Designing a Minibinder Against a Cyanobacterial Anti-Sigma Factor

The target was an anti-sigma regulatory factor, a Ser/Thr protein kinase from Synechococcales, or possibly one domain of it. Its site was largely helical, with a loop along one side, and mixed exposed leucines with charged residues.

Target sequence: MAPPQPDAPTLSVQPSPQELRRCSEWLTEHCRNQAVPPGPTGKLDLCLNEVLANLIDHGGAAHFSCPVDLTLELADCGDRSLATLTIVDAGPAFDPLSVSRGPLPRTLAEAEPGGLGLLLVNRFMDERSYRRAGDRNVLKLGIYFSKDP

Starting binder, three helices in 63 residues: MTEKERMEEILEELLKKIAEAFYTSESYEEYKKKVKEIYKQIIDKYQISFQTLLAYIRDNPNN

A model of the two together, with the target as the first chain:
Amino acid sequence: MAPPQPDAPTLSVQPSPQELRRCSEWLTEHCRNQAVPPGPTGKLDLCLNEVLANLIDHGGAAHFSCPVDLTLELADCGDRSLATLTIVDAGPAFDPLSVSRGPLPRTLAEAEPGGLGLLLVNRFMDERSYRRAGDRNVLKLGIYFSKDP
Amino acid sequence: MTEKERMEEILEELLKKIAEAFYTSESYEEYKKKVKEIYKQIIDKYQISFQTLLAYIRDNPNN
């Protein structure tokens, strides 16, 4: 995975319920400015919300003292473009992508509600990667879109 | 309707309902409950099993 572009939009927020809507507004604004269509934008926004909500749920007091960094990058991939959202947090090591690769609940009643949301990240993103870099979780989520109307 | 087209319709409705639940919920706890209810609504509406819905979400049936 390539390093972030130098002038890519970046947002730093505390991982709190109040900041979730700010993150969505930031994402949708920059997707609109970069001509990302509403469909892919909606999928990125849903996945961002799922990841952030789970960070808040797992984070504890120490997690709230460290910001989450969001970066949105666009790349030209021939006849398509790729929008990549990078989410960096200082919380405990947790790979949100592992939910879709682990044992799945057999019934809806047994399902953990937070896990049901995270499964959608795997389905709706075209590119997904997680790594633990020192004391940081680094999650990259990407979606392709066509530039033509 | 092909199985792929039916799967895509189900996933599109799921995406739409979950996005709405996120913006209409007053707390993360309320949101999580709504997500679980949405799964149930989809299962009931399309007459599929929970395992079928999970298979659609986890991977395309052809993956």
């Amino acid at each position: 995975m390539a390093p972030p572009q130098p002038d890519a939009p970046t947002l730093s927020v505390q991982p709190s319920p109040q900041e979730l809507r700010r993150c969505s507004e930031w994402l949708t604004e920059h997707c609109r400015n970069q001509a990302v269509p509403p469909g892919p934008t909606g999928k990125l926004d849903l996945c961002l919300n799922e990841v952030l909500a789970n960070l808040i749920d797992h984070g504890g007091a120490a997690h709230f003292s460290c910001p989450v960094d969001l970066t949105l990058e666009l790349a030209d991939c021939g006849d398509r473009s790729l929008a990549t959202l990078t989410i960096v947090d200082a919380g405990p090591a947790f790979d949100p992508l592992s939910v879709s690769r682990g044992p799945l609940p057999r019934t809806l009643a047994e399902a953990e509600p937070g896990g049901l949301g995270l499964l959608l990240v795997n389905r709706f993103m075209d590119e997904r990667s997680y790594r633990r870099a020192g004391d940081r979780n680094v999650l990259k989520l990407g979606i392709y879109f066509s530039k033509d109307p | 309707m092909t199985e792929k087209e039916r799967m895509e319709e189900i996933l599109e409705e799921l995406l739409k309902k979950i996005a709405e639940a996120f913006y209409t919920s007053e707390s993360y706890e309320e949101y999580k409950k709504k997500v679980k209810e949405i799964y149930k609504q989809i299962i009931d509406k399309y007459q599929i099993s929970f395992q079928t819905l999970l298979a659609y979400i986890r991977d395309n049936p052809n993956n």

All structures and outcomes here were computed, and none was measured. Every mutation was made in the binder, and each step was compared with the working design, the best found up to that point.

Step 1. The mutation p.Tyr23Gln replaced a helix 1 tyrosine that lay against target Ser24 and hydrogen-bonded to target Asp45. Predicted binding was unchanged, and the starting sequence remained the working design. Glutamine only grazed Asp45, suggesting that the tyrosine's contacts contributed little.

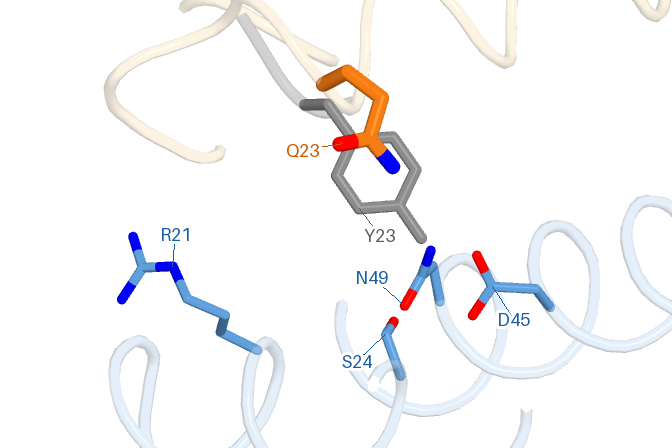
The p.Tyr23Gln site near target Ser24 and Asp45, with the old side chain gray, the new one orange and target residues blue. Throughout, dashed lines are the polar contacts of just the one model drawn; the text follows the consensus of the predictions, so the two can differ.

Step 2. In helix 3, p.Arg58Leu removed an arginine that bonded to the backbone of target Ser100 and touched target Leu104. Computed binding held level, so the mutation was not kept. Leucine rested on Ser100, and new bonds from the binder's tail region to target Asn122 and Met125 may have offset the loss.

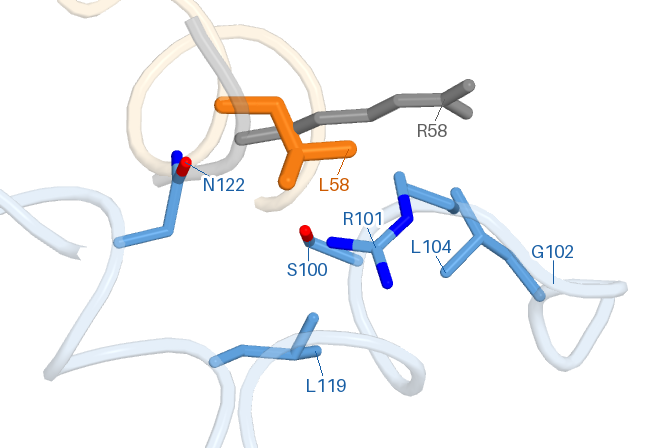
The p.Arg58Leu site with target Ser100, Leu104 and Asn122.

Step 3. The pair p.Leu11Lys + p.Tyr31Val altered a helix 1 leucine touching target Arg123 and Phe124, and a helix 2 tyrosine hydrogen-bonded to target Glu50. Predicted binding was greatly reduced, and the pair was discarded. The binder could no longer be placed reliably. Putting a positive charge near Arg123 or removing the hydroxyl that served Glu50 could each have been responsible.

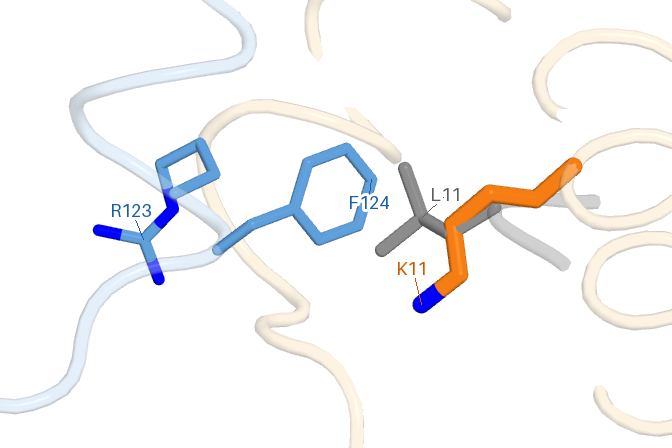
The p.Leu11Lys site with target Arg123 and Phe124.

Step 4. Next came p.Leu11Phe + p.Phe50Val + p.Arg58Lys. Leu11 and Arg58 had their original contacts, while Phe50, in helix 3, covered target Pro105 through Leu108 and Leu116. Computed binding went down, and the set was dropped. The binder shifted: Phe11 met target Leu120 and Arg123, Lys58 bonded to the backbone of target Gly102, and Val50 fell short of Pro105 and Leu116. Poorer coverage of the loop was one plausible cause.

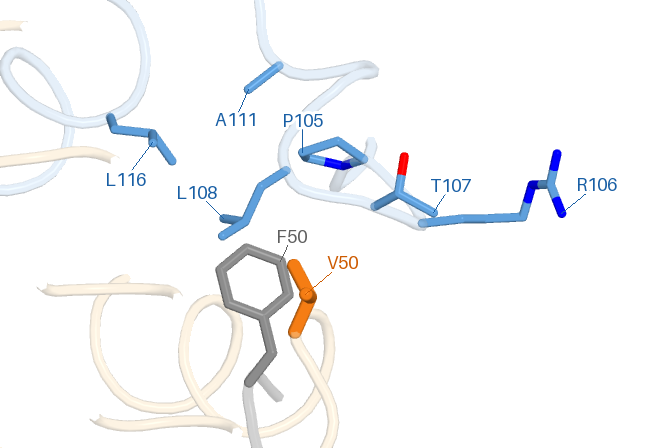
The p.Phe50Val site with target Pro105, Leu108 and Leu116.

Step 5. With p.Arg58Ile, the arginine beside target Ser100 and Leu104 was replaced alone. Predicted binding stayed about the same, and arginine was retained. Isoleucine touched Leu104 without bonding to Ser100, again implying that this bond was dispensable.

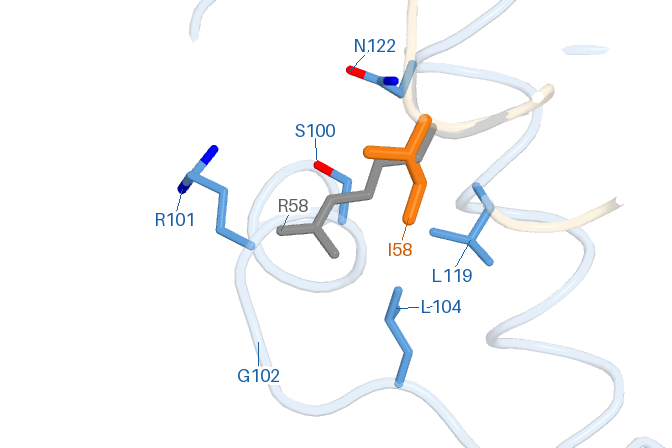
The p.Arg58Ile site with target Ser100 and Leu104.

Step 6. The set p.Tyr23Phe + p.Leu54His + p.Arg58Glu changed the partners of target Asp45, Leu104 and Ser100, respectively. Together they were expected to hurt and were not adopted. His54, in helix 3, touched target Leu104 and Leu119, but Phe23 and Glu58 scarcely reached the target. Binder Leu15 also left target Leu46, so the cost may have been spread across the interface.

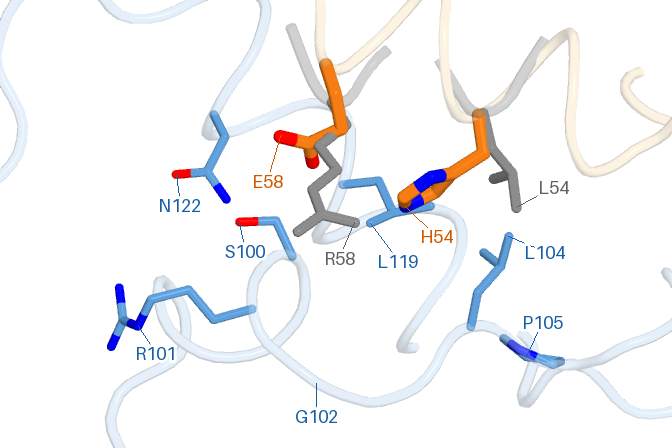
The p.Arg58Glu and p.Leu54His sites with target Ser100, Leu104 and Leu119.

Step 7. In p.Leu11Gln + p.Arg58Gln, glutamines replaced the leucine on target Arg123 and Phe124 and the arginine at target Ser100. Predicted binding was reduced, leaving the working design as before. Gln58 preserved the Ser100 bond, whereas Gln11 traded nonpolar packing for a hydrogen bond to Arg123. Since position 58 had tolerated other changes, position 11 was the likelier cause.

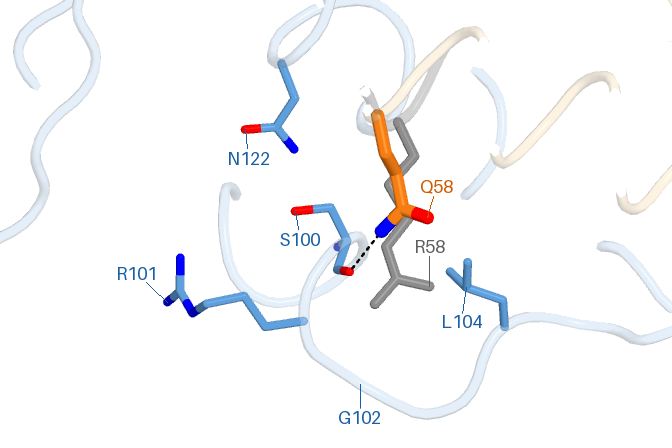
The p.Arg58Gln site with target Ser100 and Leu104.

Step 8. The mutation p.Ala19Asn enlarged a helix 1 alanine that just brushed target Leu46. Predicted binding was improved, and this became the working design. Asparagine hydrogen-bonded to the backbone of target Gly42 and Leu46, and binder Ser25 gained a backbone bond to target Arg21. Glycine leaves the main chain accessible, which probably suited a short amide.

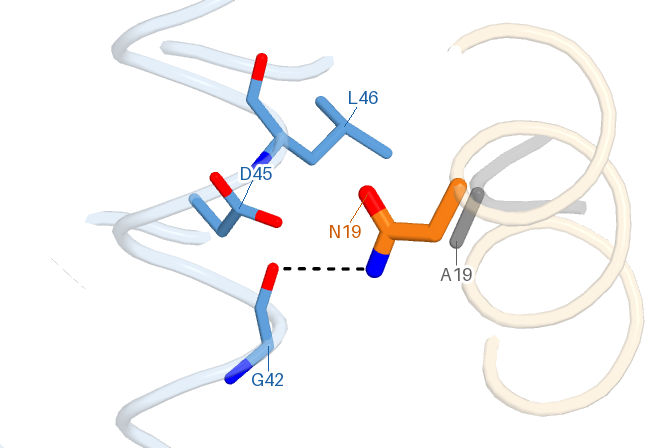
The p.Ala19Asn site with target Gly42, Asp45 and Leu46.

Step 9. Also in helix 1, p.Leu14Trp replaced a leucine resting on target Leu120. Computed binding went down sharply, and leucine stayed. Tryptophan still touched Leu120, but binder Leu11, Leu15 and Asn19 lost their contacts with target Arg123, Lys43 and Gly42, respectively. The bulky ring probably pushed the helix out of place.

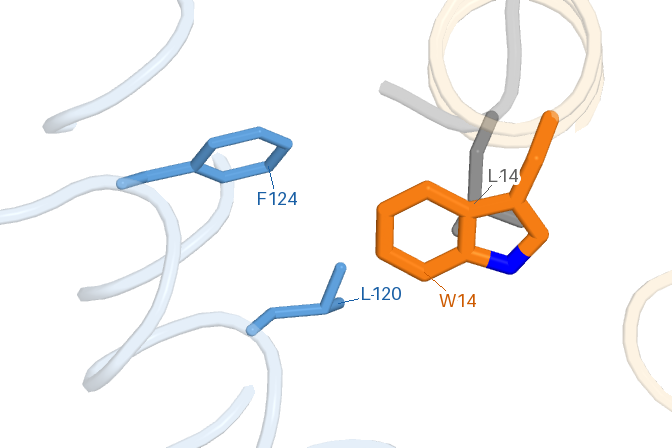
The p.Leu14Trp site with target Leu120 and Phe124.

Step 10. The pair p.Leu15Ser + p.Asn63Trp changed a helix 1 leucine spanning target Lys43, Leu46 and Phe124, and the terminal asparagine, which grazed target Arg128. Predicted binding fell, and neither was kept. Ser15 reached only Phe124, Trp63 found no lasting partner, and binder Asn19 lost its Gly42 bond. Serine was probably too small and polar for this patch.

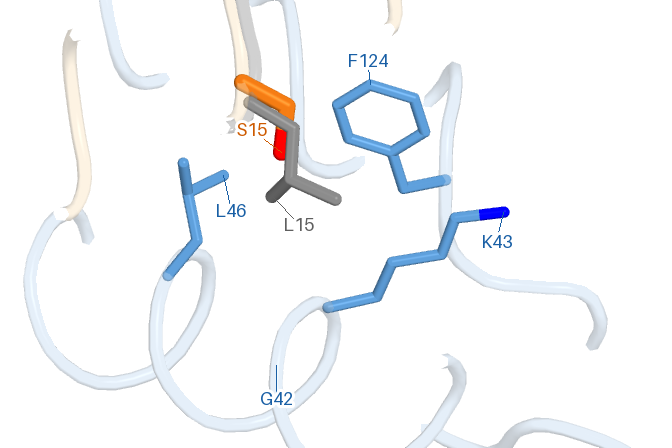
The p.Leu15Ser site with target Lys43, Leu46 and Phe124.

Step 11. Before p.Tyr23Phe + p.Lys40Ile, Tyr23 bonded to target Ser24 and Asp45 and, through its backbone, Arg21; Lys40, in helix 2, lay on target Leu108. The pair was expected to hurt badly and was set aside. Phe23 made no stable contact, binder Ser25 lost Arg21, and Ile40 still touched Leu108. These changes did not readily explain so large a drop, given the tolerance seen in step 1.

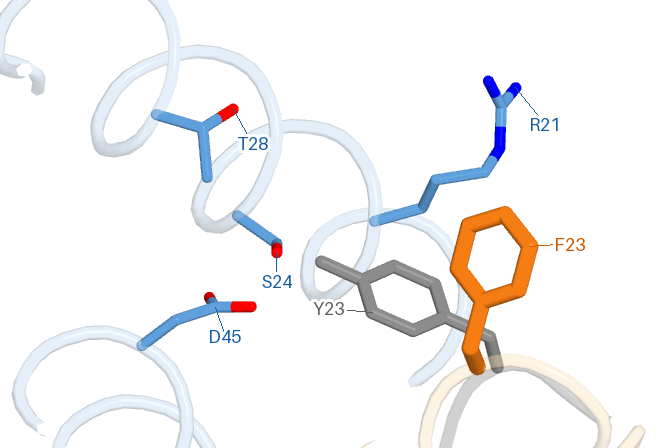
The p.Tyr23Phe site with target Arg21, Ser24 and Asp45.

Step 12. The mutation p.Ile57Arg replaced a helix 3 isoleucine seated on target Leu119 and Leu120. Predicted binding was strongly reduced, so isoleucine remained. Arginine left both leucines, lay against target Arg123 and approached target Arg128. Lost hydrophobic packing and repulsion between positive charges probably acted together.

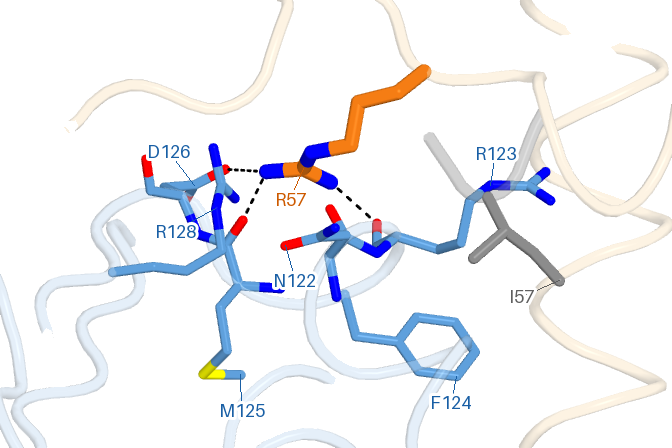
The p.Ile57Arg site with target Arg123 and Arg128, the old binder overlaid on the new pose.

Step 13. The pair p.Tyr28Leu + p.Pro61Lys altered a helix 2 tyrosine touching target Ala53 and a tail proline with no regular partner. Computed binding went up, and both entered the working design. Leu28 nestled among target Pro17, Leu20, Ala53 and Ile56, while Lys61 formed a salt bridge with target Asp126. Either the nonpolar fit or the charge pairing could have supplied the gain.

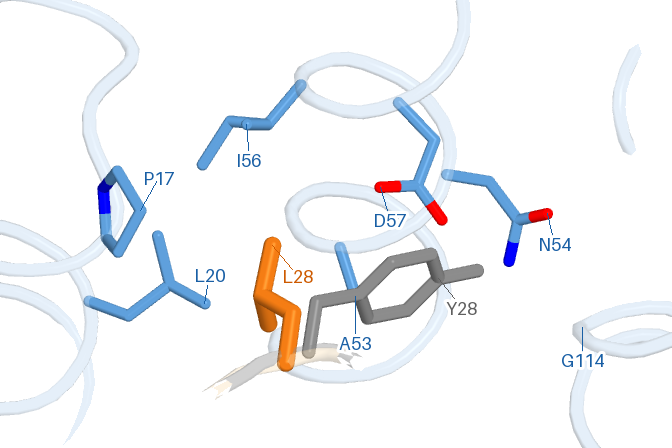
The p.Tyr28Leu site with target Pro17, Leu20, Ala53 and Ile56.

Step 14. The set p.Tyr23His + p.Leu28Trp + p.Tyr39Ile changed the tyrosine at target Ser24 and Asp45, the newly placed leucine, and a helix 2 tyrosine that touched target Leu108 and Leu116 and bonded to the latter's backbone. Predicted binding was reduced, and the set was rejected. His23 kept the side-chain bonds, but Trp28 touched only Ala53 and Ile39 lacked the Leu116 bond. An oversized ring or the missing hydroxyl may have mattered.

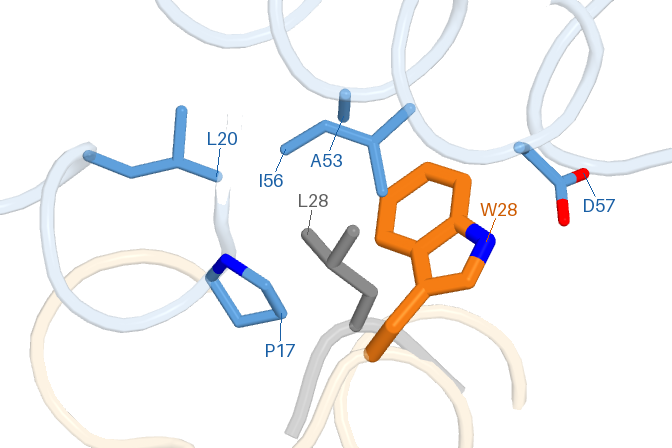
The p.Leu28Trp site with target Pro17, Leu20, Ala53 and Ile56.

Step 15. With p.Leu54Gln, an amide replaced the leucine on target Leu104. Computed binding showed no clear change, and leucine was retained. Glutamine kept that contact and bonded to the backbone of target Pro105, a gain perhaps cancelled by lost packing elsewhere.

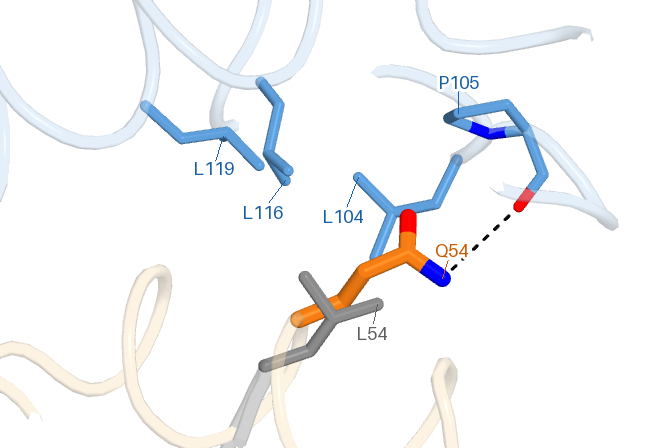
The p.Leu54Gln site with target Leu104 and Pro105.

Step 16. The set p.Tyr23Lys + p.Lys36Leu + p.Asn60Asp replaced the tyrosine at target Ser24 and Asp45, a helix 2 lysine bonded to the backbone of target Leu108, Ala109 and Ala111, and a tail asparagine touching target Arg123. Predicted binding was improved, and all three were carried forward. Lys23 kept only the backbone bond to target Arg21, Leu36 rested on target Pro113, and Asp60 barely reached Arg123. These sparser contacts did not explain the gain, though avoiding burial of a lysine may have helped.

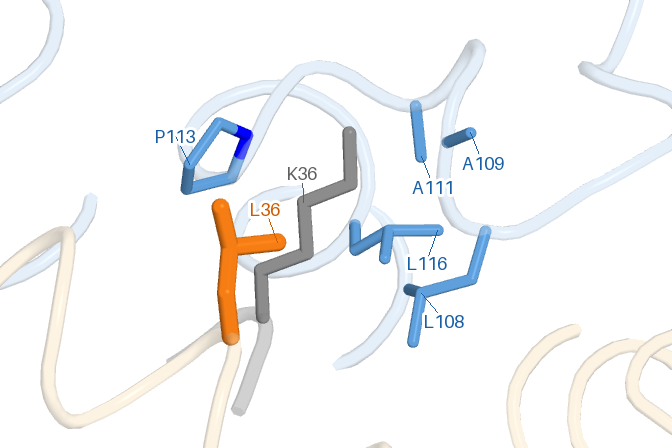
The p.Lys36Leu site with target Leu108, Ala109, Ala111 and Pro113.

Step 17. In p.Leu28His + p.Phe50Ile, the leucine now touching only target Ala53 was changed along with the phenylalanine covering target Pro105 through Leu108 and Leu116. Computed binding declined, and the working design stood. His28 gained a hydrogen bond to target Asp57, but Ile50 reached only Thr107 and Leu108. As in step 4, a smaller residue at position 50 may have left the loop poorly covered.

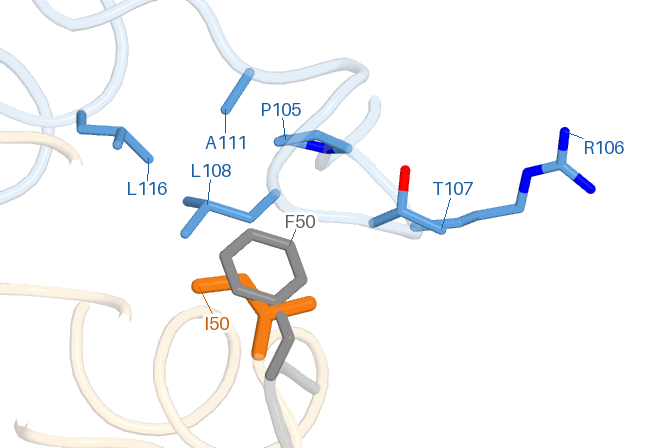
The p.Phe50Ile site with target Pro105, Thr107, Leu108 and Leu116.

Step 18. The mutation p.Glu12Asp shortened a helix 1 glutamate that had no consistent target contact. Predicted binding was unchanged, and it was not adopted. Aspartate likewise found no partner, as would be expected away from the interface.

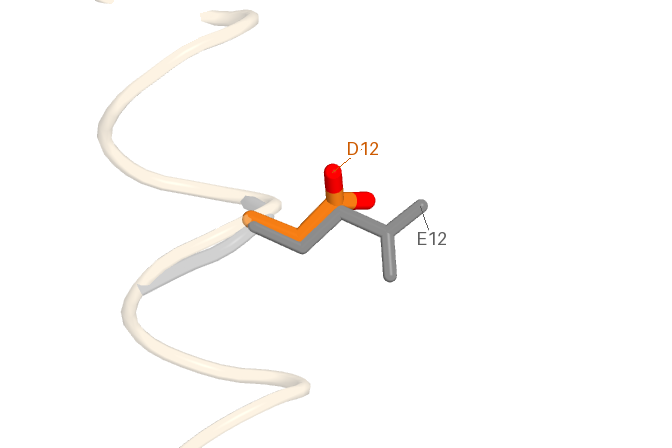
The p.Glu12Asp site, with no target residue close enough to be drawn.

The best design was the one from step 16, carrying p.Ala19Asn + p.Tyr23Lys + p.Tyr28Leu + p.Lys36Leu + p.Asn60Asp + p.Pro61Lys. Its predicted binding was far better than that of the start, and its interface was modelled with confidence, although the Lys61 salt bridge no longer appeared.

Final sequence: MTEKERMEEILEELLKKINEAFKTSESLEEYKKKVLEIYKQIIDKYQISFQTLLAYIRDDKNN

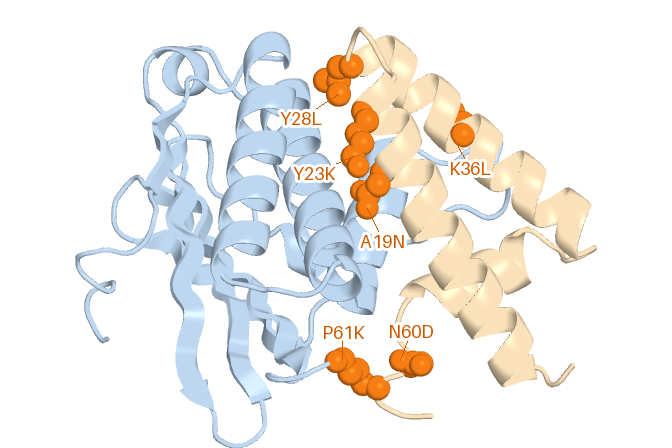
The final complex, with the target pale blue, the binder pale orange and side chains that differ from the start as orange spheres.

The predictions favored medium-sized hydrophobic side chains along the target's nonpolar patches: binder Leu11 and Leu15 against target Phe124 and Leu46, and binder Ile57 against target Leu119 and Leu120. A short amide at binder position 19, bonding to the backbone of target Gly42, was the only mutation predicted to help on its own. With less certainty, because they were varied only in combinations, the predictions favored binder Phe50 across the target loop, Tyr31 at target Glu50, Tyr39 at target Leu116, and leucines at 28 and 36 facing target Ala53 and Pro113. Binder positions 12, 23, 54 and 58 each tolerated a substitution. The changes to avoid were tryptophan at 14, arginine at 57 beside the target's own arginines and, probably, polar residues at 11 or 15 and smaller side chains at 50.